# A nanobody on the loops of a phage recombinase

A valine sits on the surface of a RecA/RadA family phage recombinase, its hydrophobic side chain framed by alanines, a proline and a rim of charged residues. This patch is the site for our nanobody. Every structure and binding effect described here is inferred by computation, and none has been observed experimentally.

The target sequence, possibly a single domain of the protein: MAAITKSGTPSLSSATPPPNNRLSGLYAGEVIAAGDACVIKNDGKIYRASGAANDGNAVVDGFAATSAAPGESLSLYWGVNFNYGKNLTPGTSLYLSGTVPGGLDTAPSTGGTTVIGRVVDSTRIYVQKSY

The starting nanobody: QVQLVESGGGLVQAGGSLRLSCVVSGSTISDKVMGWYRQAPGKQRELVAAIDSENYIAYVDSVKGRFTISKDNAKKTVYLQMNSLKPEDTADYFCNLMDEYYYDDSVWGQGTQVTVSS

Residues are numbered sequentially along each chain, without an antibody numbering scheme. Each round makes replacements in the best design so far and is judged against it.

## CDR2 and its neighbors

Round 1 combines A50Y, Y56H and Y59I in CDR2, and binding probably deteriorates sharply. In the starting nanobody, Ala50 touches target Val31, while Tyr56 lies against target Val31, Ala33 and Arg48 and hydrogen-bonds to Asp36. Binder Tyr59 makes a backbone hydrogen bond with target Ser67. The variant cannot be placed reliably on the target. Crowding at 50 or lost reach at 56 could be responsible.

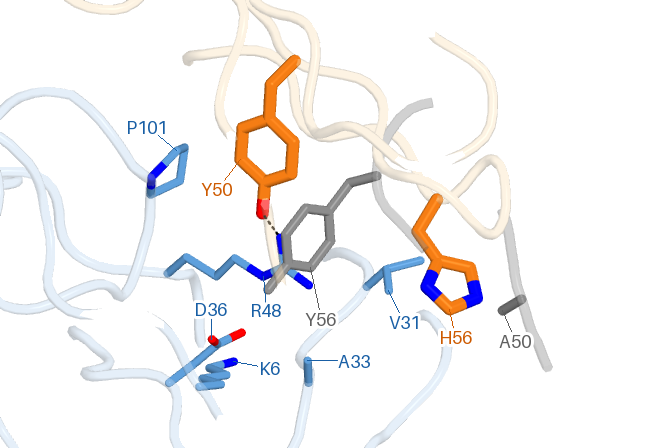
Y56H and A50Y near target Val31, Asp36 and Arg48, with old side chains gray, new ones orange and target residues blue. These views use one predicted model apiece and draw its polar contacts as dashes; the text counts only contacts that most of the models share.

Round 2 joins V33G in CDR1 with Y56N and Y59L, a large predicted loss for binding. Binder Val33 normally rests on target Val31 and Pro70. Glycine removes that side chain, and asparagine at 56 offers far less surface than an aromatic ring. No dependable complex emerges, so thinner packing is only a plausible explanation.

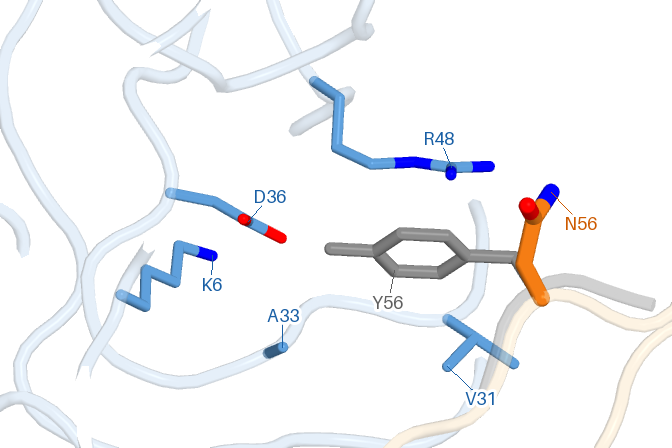
Y56N overlaid on the earlier pose, beside target Val31, Ala33, Asp36 and Arg48.

## Charges and packing across the CDRs

Round 3 makes one replacement per CDR: M34G, E54K and E100K. The modelled grip is much looser than before. Binder Met34 and Glu54 have no lasting target contact, and Glu100 only grazes target Gly29, yet the variant finds no clear position. Glycine may destabilize the fold, or the charge reversals may be unfavorable; the contacts do not say.

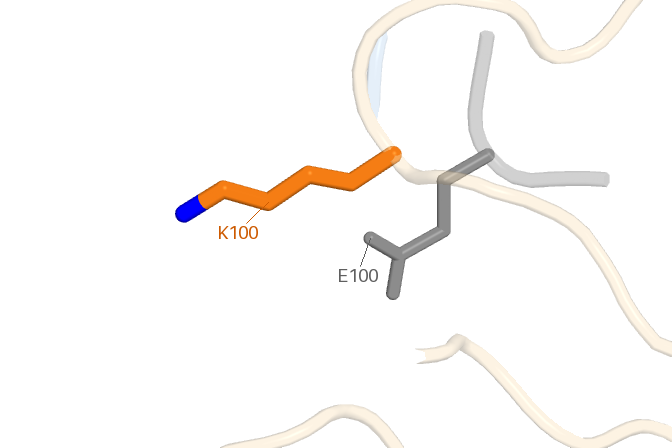
E100K, with no target residue close enough to draw.

Round 4 tries D52G alone in CDR2, and predicted binding is severely impaired. Binder Asp52 forms a salt bridge with target Arg48, and with glycine there the docking becomes uncertain. The missing charge is a likely cause, though a floppier loop could contribute.

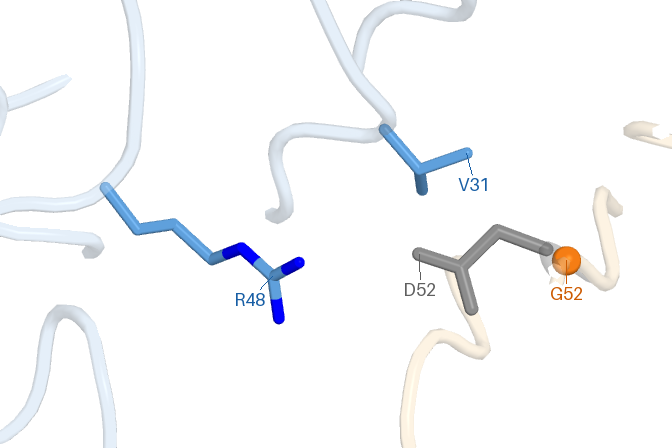
D52G overlaid on the earlier pose, near target Val31 and Arg48.

With Y56E, M98I and Y103L in round 5, binding probably falls steeply. In the original CDR3, Met98 leans on target Pro70, while Tyr103 covers target Lys45, Pro70 and Gly71 and hydrogen-bonds to that lysine. The new contacts cannot be trusted. Glutamate at 56 might repel target Asp36, but its effect is inseparable from the CDR3 changes.

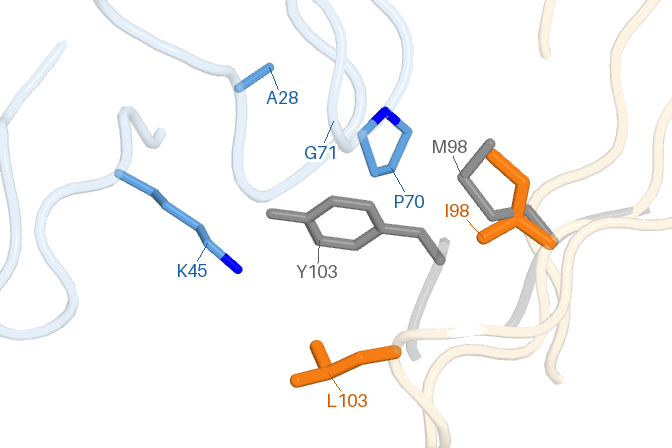
Y103L and M98I overlaid on the earlier pose, by target Lys45, Pro70 and Gly71.

Round 6 brings A50G, Y56R and M98Q, a heavy loss for computed binding. The set reduces the nonpolar surface facing target Val31 and Pro70 and would put a positive charge near target Arg48. Either could explain why no convincing arrangement forms.

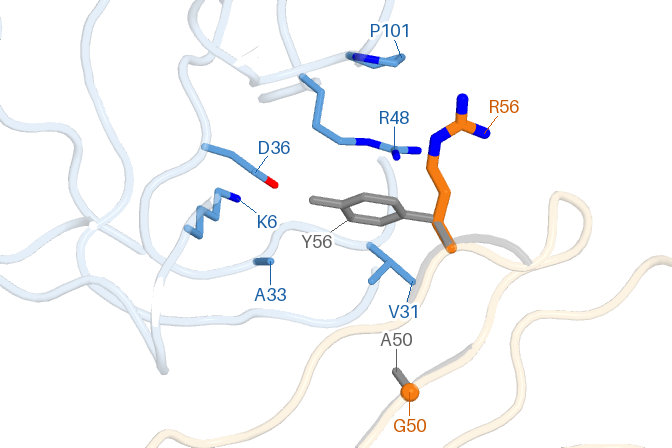
Y56R and A50G overlaid on the earlier pose, near target Val31, Asp36 and Arg48.

## The CDR3 edge

Round 7 tests E100G, and the expected grip is far looser, with no well-defined complex. Binder Glu100's faint contact with target Gly29 hardly accounts for this. Glycine may instead let CDR3 wander from a useful shape.

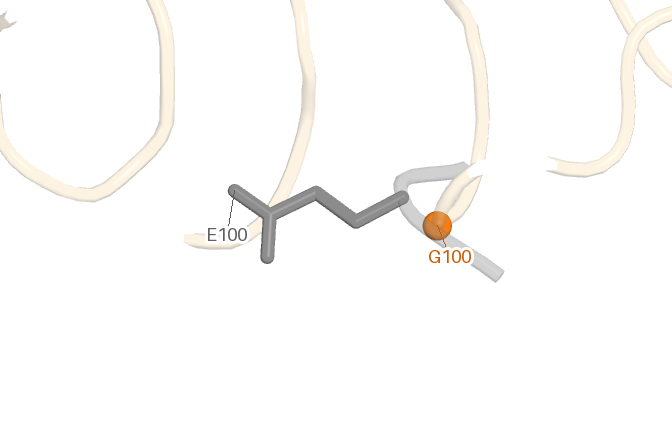
E100G overlaid on the earlier pose, with no target residue within drawing range.

Under Y103F in round 8, predicted binding is roughly preserved. Removing the hydroxyl ends the hydrogen bond to target Lys45, but the ring still meets Lys45 and Pro70 and trades Gly71 for Gly29. That hydrogen bond therefore looks dispensable. The starting nanobody remains the best design so far.

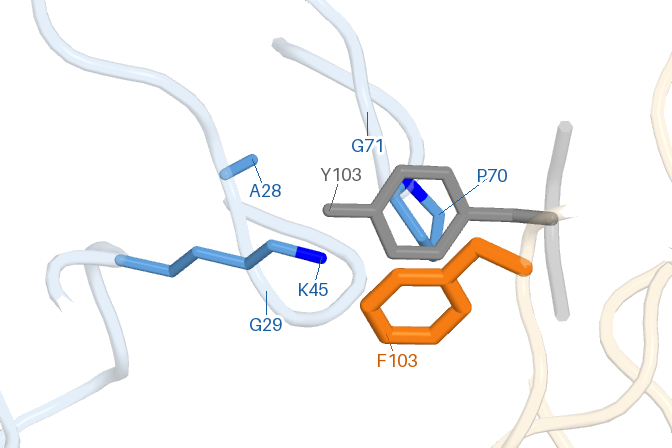
Y103F among target Gly29, Lys45, Pro70 and Gly71.

## Around target Val31 and Ala33

Round 9 introduces V33F, D52N and Y56W, and binding probably worsens greatly. Two binder side chains that touch target Val31 grow bulkier, while the partner of target Arg48 loses its charge. Without a reliable structure, crowding and a lost salt bridge both remain candidates.

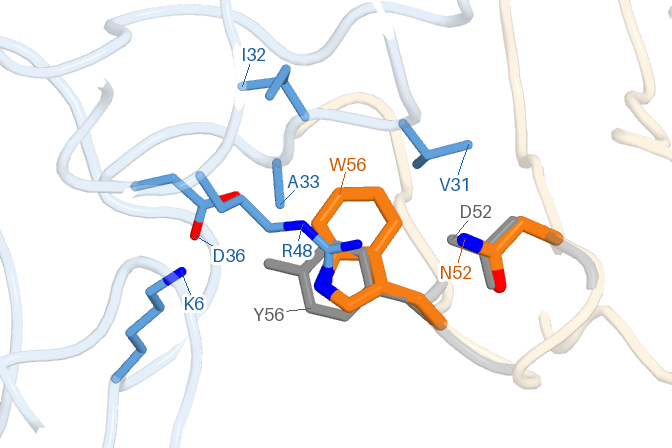
Y56W and D52N overlaid on the earlier pose, beside target Val31, Asp36 and Arg48.

Round 10's A50L is a large predicted gain for binding. Where alanine reaches only target Val31, leucine also reaches Ala68 and Ala69, apparently filling a hydrophobic gap between two target loops. Its neighbors adjust: binder Asp52 now touches target Val31, framework Leu47 leaves target Ala68, and binder Tyr103 moves its hydrogen bond from target Lys45 to the backbone of Gly29. A50L is carried forward.

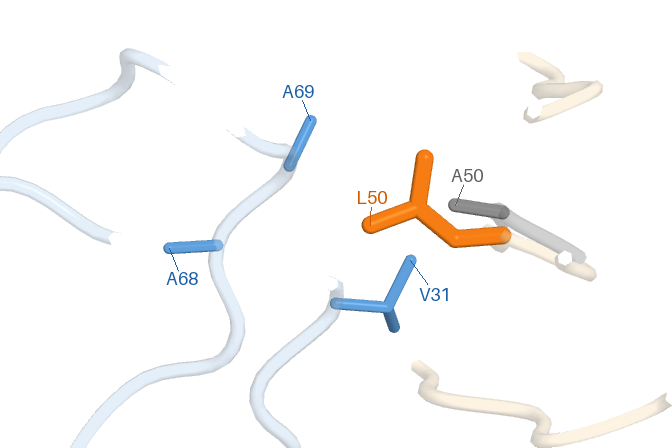
A50L with target Val31, Ala68 and Ala69.

Round 11 adds A58V in CDR2, and the modelled grip is much looser than with A50L alone. Binder Ala58 sits against target Ala33. Valine branches right beside the backbone and may not fit there, which would explain the variant's uncertain placement.

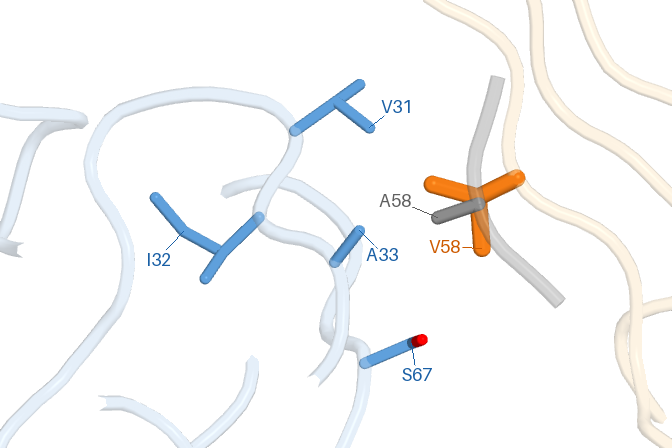
A58V near target Val31, Ile32, Ala33 and Ser67.

Under A58I in round 12, predicted binding is also badly impaired, again without a trustworthy complex. Isoleucine is larger and greasier than valine, so the contact with target Ala33 seems limited by space more than by hydrophobicity.

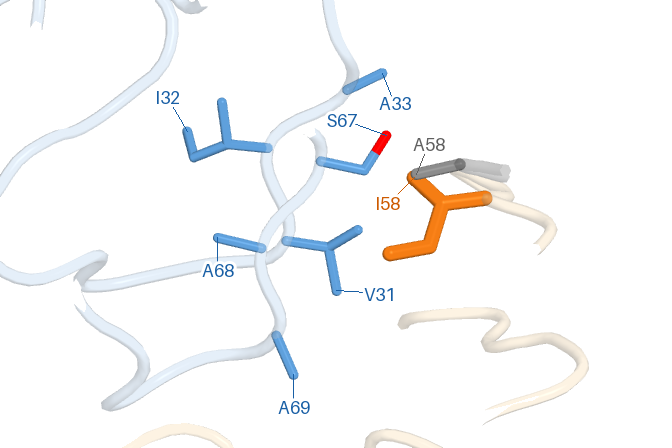
A58I near target Ile32, Ala33, Ser67 and Ala68.

## CDR3 and CDR2 along the target's loops

Round 13 makes S106G near the end of CDR3, and binding probably deteriorates markedly. Neither serine nor glycine holds a target contact here, and the only contact change is that framework Asp61 picks up target Thr9. That does not explain the drop; added loop flexibility might.

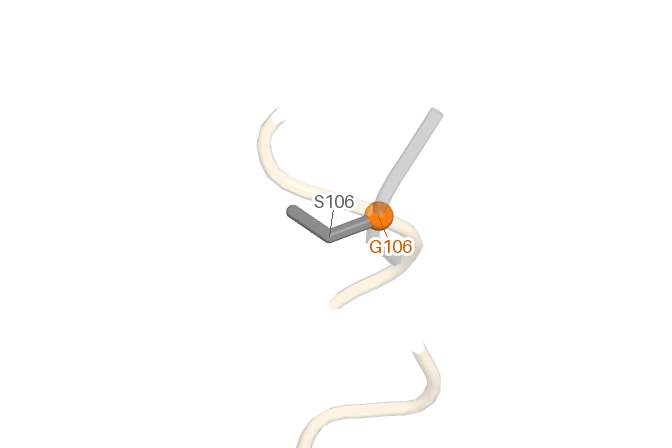
S106G, with no target residue near enough to show.

Round 14 combines L50A, E54D and E100Q, a predicted loss for binding. Back at alanine, binder position 50 keeps target Val31 but gives up Ala68 and Ala69. Binder Leu47 shifts from target Ser67 to Ala68, and Tyr103's hydrogen bond returns to target Lys45. Since binder Asp54 has no steady contact and Gln100 merely brushes target Gly29, losing leucine is the likeliest cause, consistent with round 10.

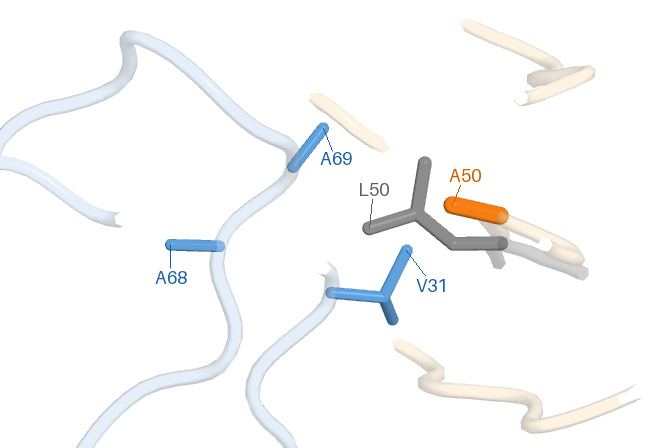
L50A facing target Val31, Ala68 and Ala69.

Round 15 puts E100Q, Y102H and Y103P into the Leu50 design, and the computed grip is tighter than before. Binder Glu100 has no steady contact in that design, whereas Gln100 hydrogen-bonds to the backbone of target Gly29 and lies against Glu30 and Pro70. Binder Pro103 keeps the tyrosine's contacts with target Pro70 and Gly71 but loses its bond to Gly29. Position 102 stays out of contact. Elsewhere, framework Asp61 and Lys64 gain packing against target Thr9 and Gly8 respectively, while Leu50 loses target Ala68.

A neutral amide can donate a hydrogen bond and should suit target Glu30 better than another acid, and proline may stiffen CDR3. No single replacement can claim the credit, and all three are carried forward.

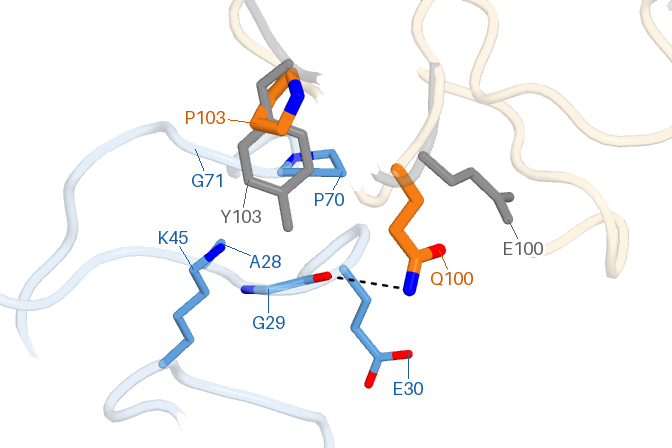
Y103P and E100Q beside target Gly29, Glu30, Pro70 and Gly71.

Under A58Q in round 16, expected binding is strongly impaired. A long polar side chain replaces the methyl group facing target Ala33, and no credible docking results. Glutamine fares like valine and isoleucine despite its different chemistry, which points to size as the shared problem.

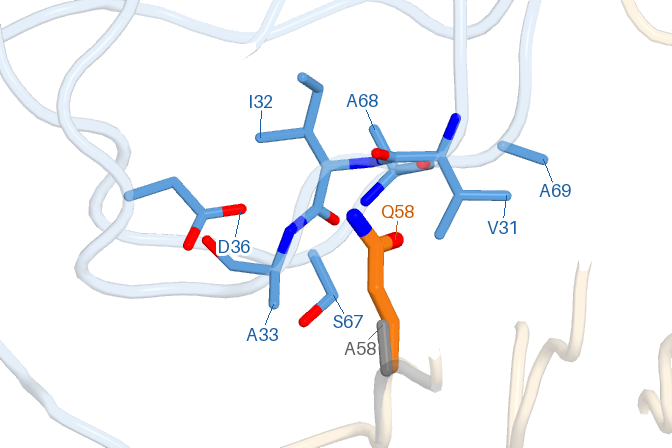
A58Q overlaid on the earlier pose, near target Ala33, Asp36 and Ser67.

## The whole interface

The best design overall comes from round 15. It carries A50L, E100Q, Y102H and Y103P, and is predicted to bind far better than the start, with a confidently modelled interface.

Its sequence: QVQLVESGGGLVQAGGSLRLSCVVSGSTISDKVMGWYRQAPGKQRELVALIDSENYIAYVDSVKGRFTISKDNAKKTVYLQMNSLKPEDTADYFCNLMDQYHPDDSVWGQGTQVTVSS

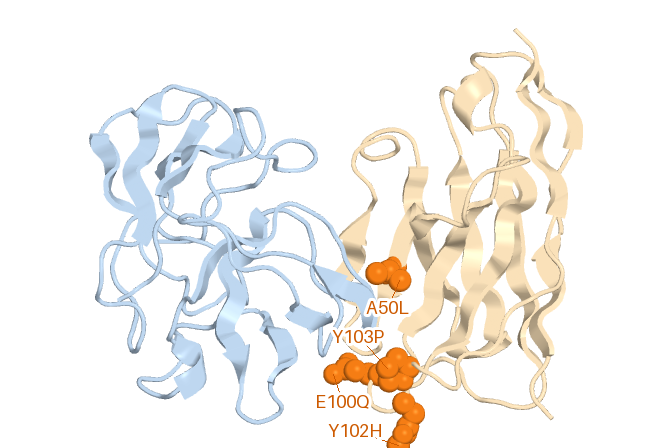
The final complex, with the target pale blue, the binder pale orange and side chains that differ from the start as orange spheres.

The predictions favor a close-fitting cover over target Val31, built from binder Val33, Leu50, Asp52 and Tyr56. Leucine at 50 has the clearest support. Aspartate at 52 is preferred to glycine, although its starting salt bridge is absent from the final model. Tyrosine at 56 supplies both a ring and a hydrogen bond to target Asp36. Every variant replacing it fares much worse, but always alongside other changes.

Around target Pro70, the favored combination is nonpolar Met98, an amide at 100 and proline at 103, where a hydroxyl appears unnecessary. Hydrogen bonds complete the rim: binder Tyr37 to target Glu72, Tyr59 through a backbone bond to target Ser67, and Lys64 to the backbone of target Gly8.

The predictions argue against side chains larger than alanine at binder position 58, and against glycine at 52, 100 or 106, even where the original residue has little or no contact with the target.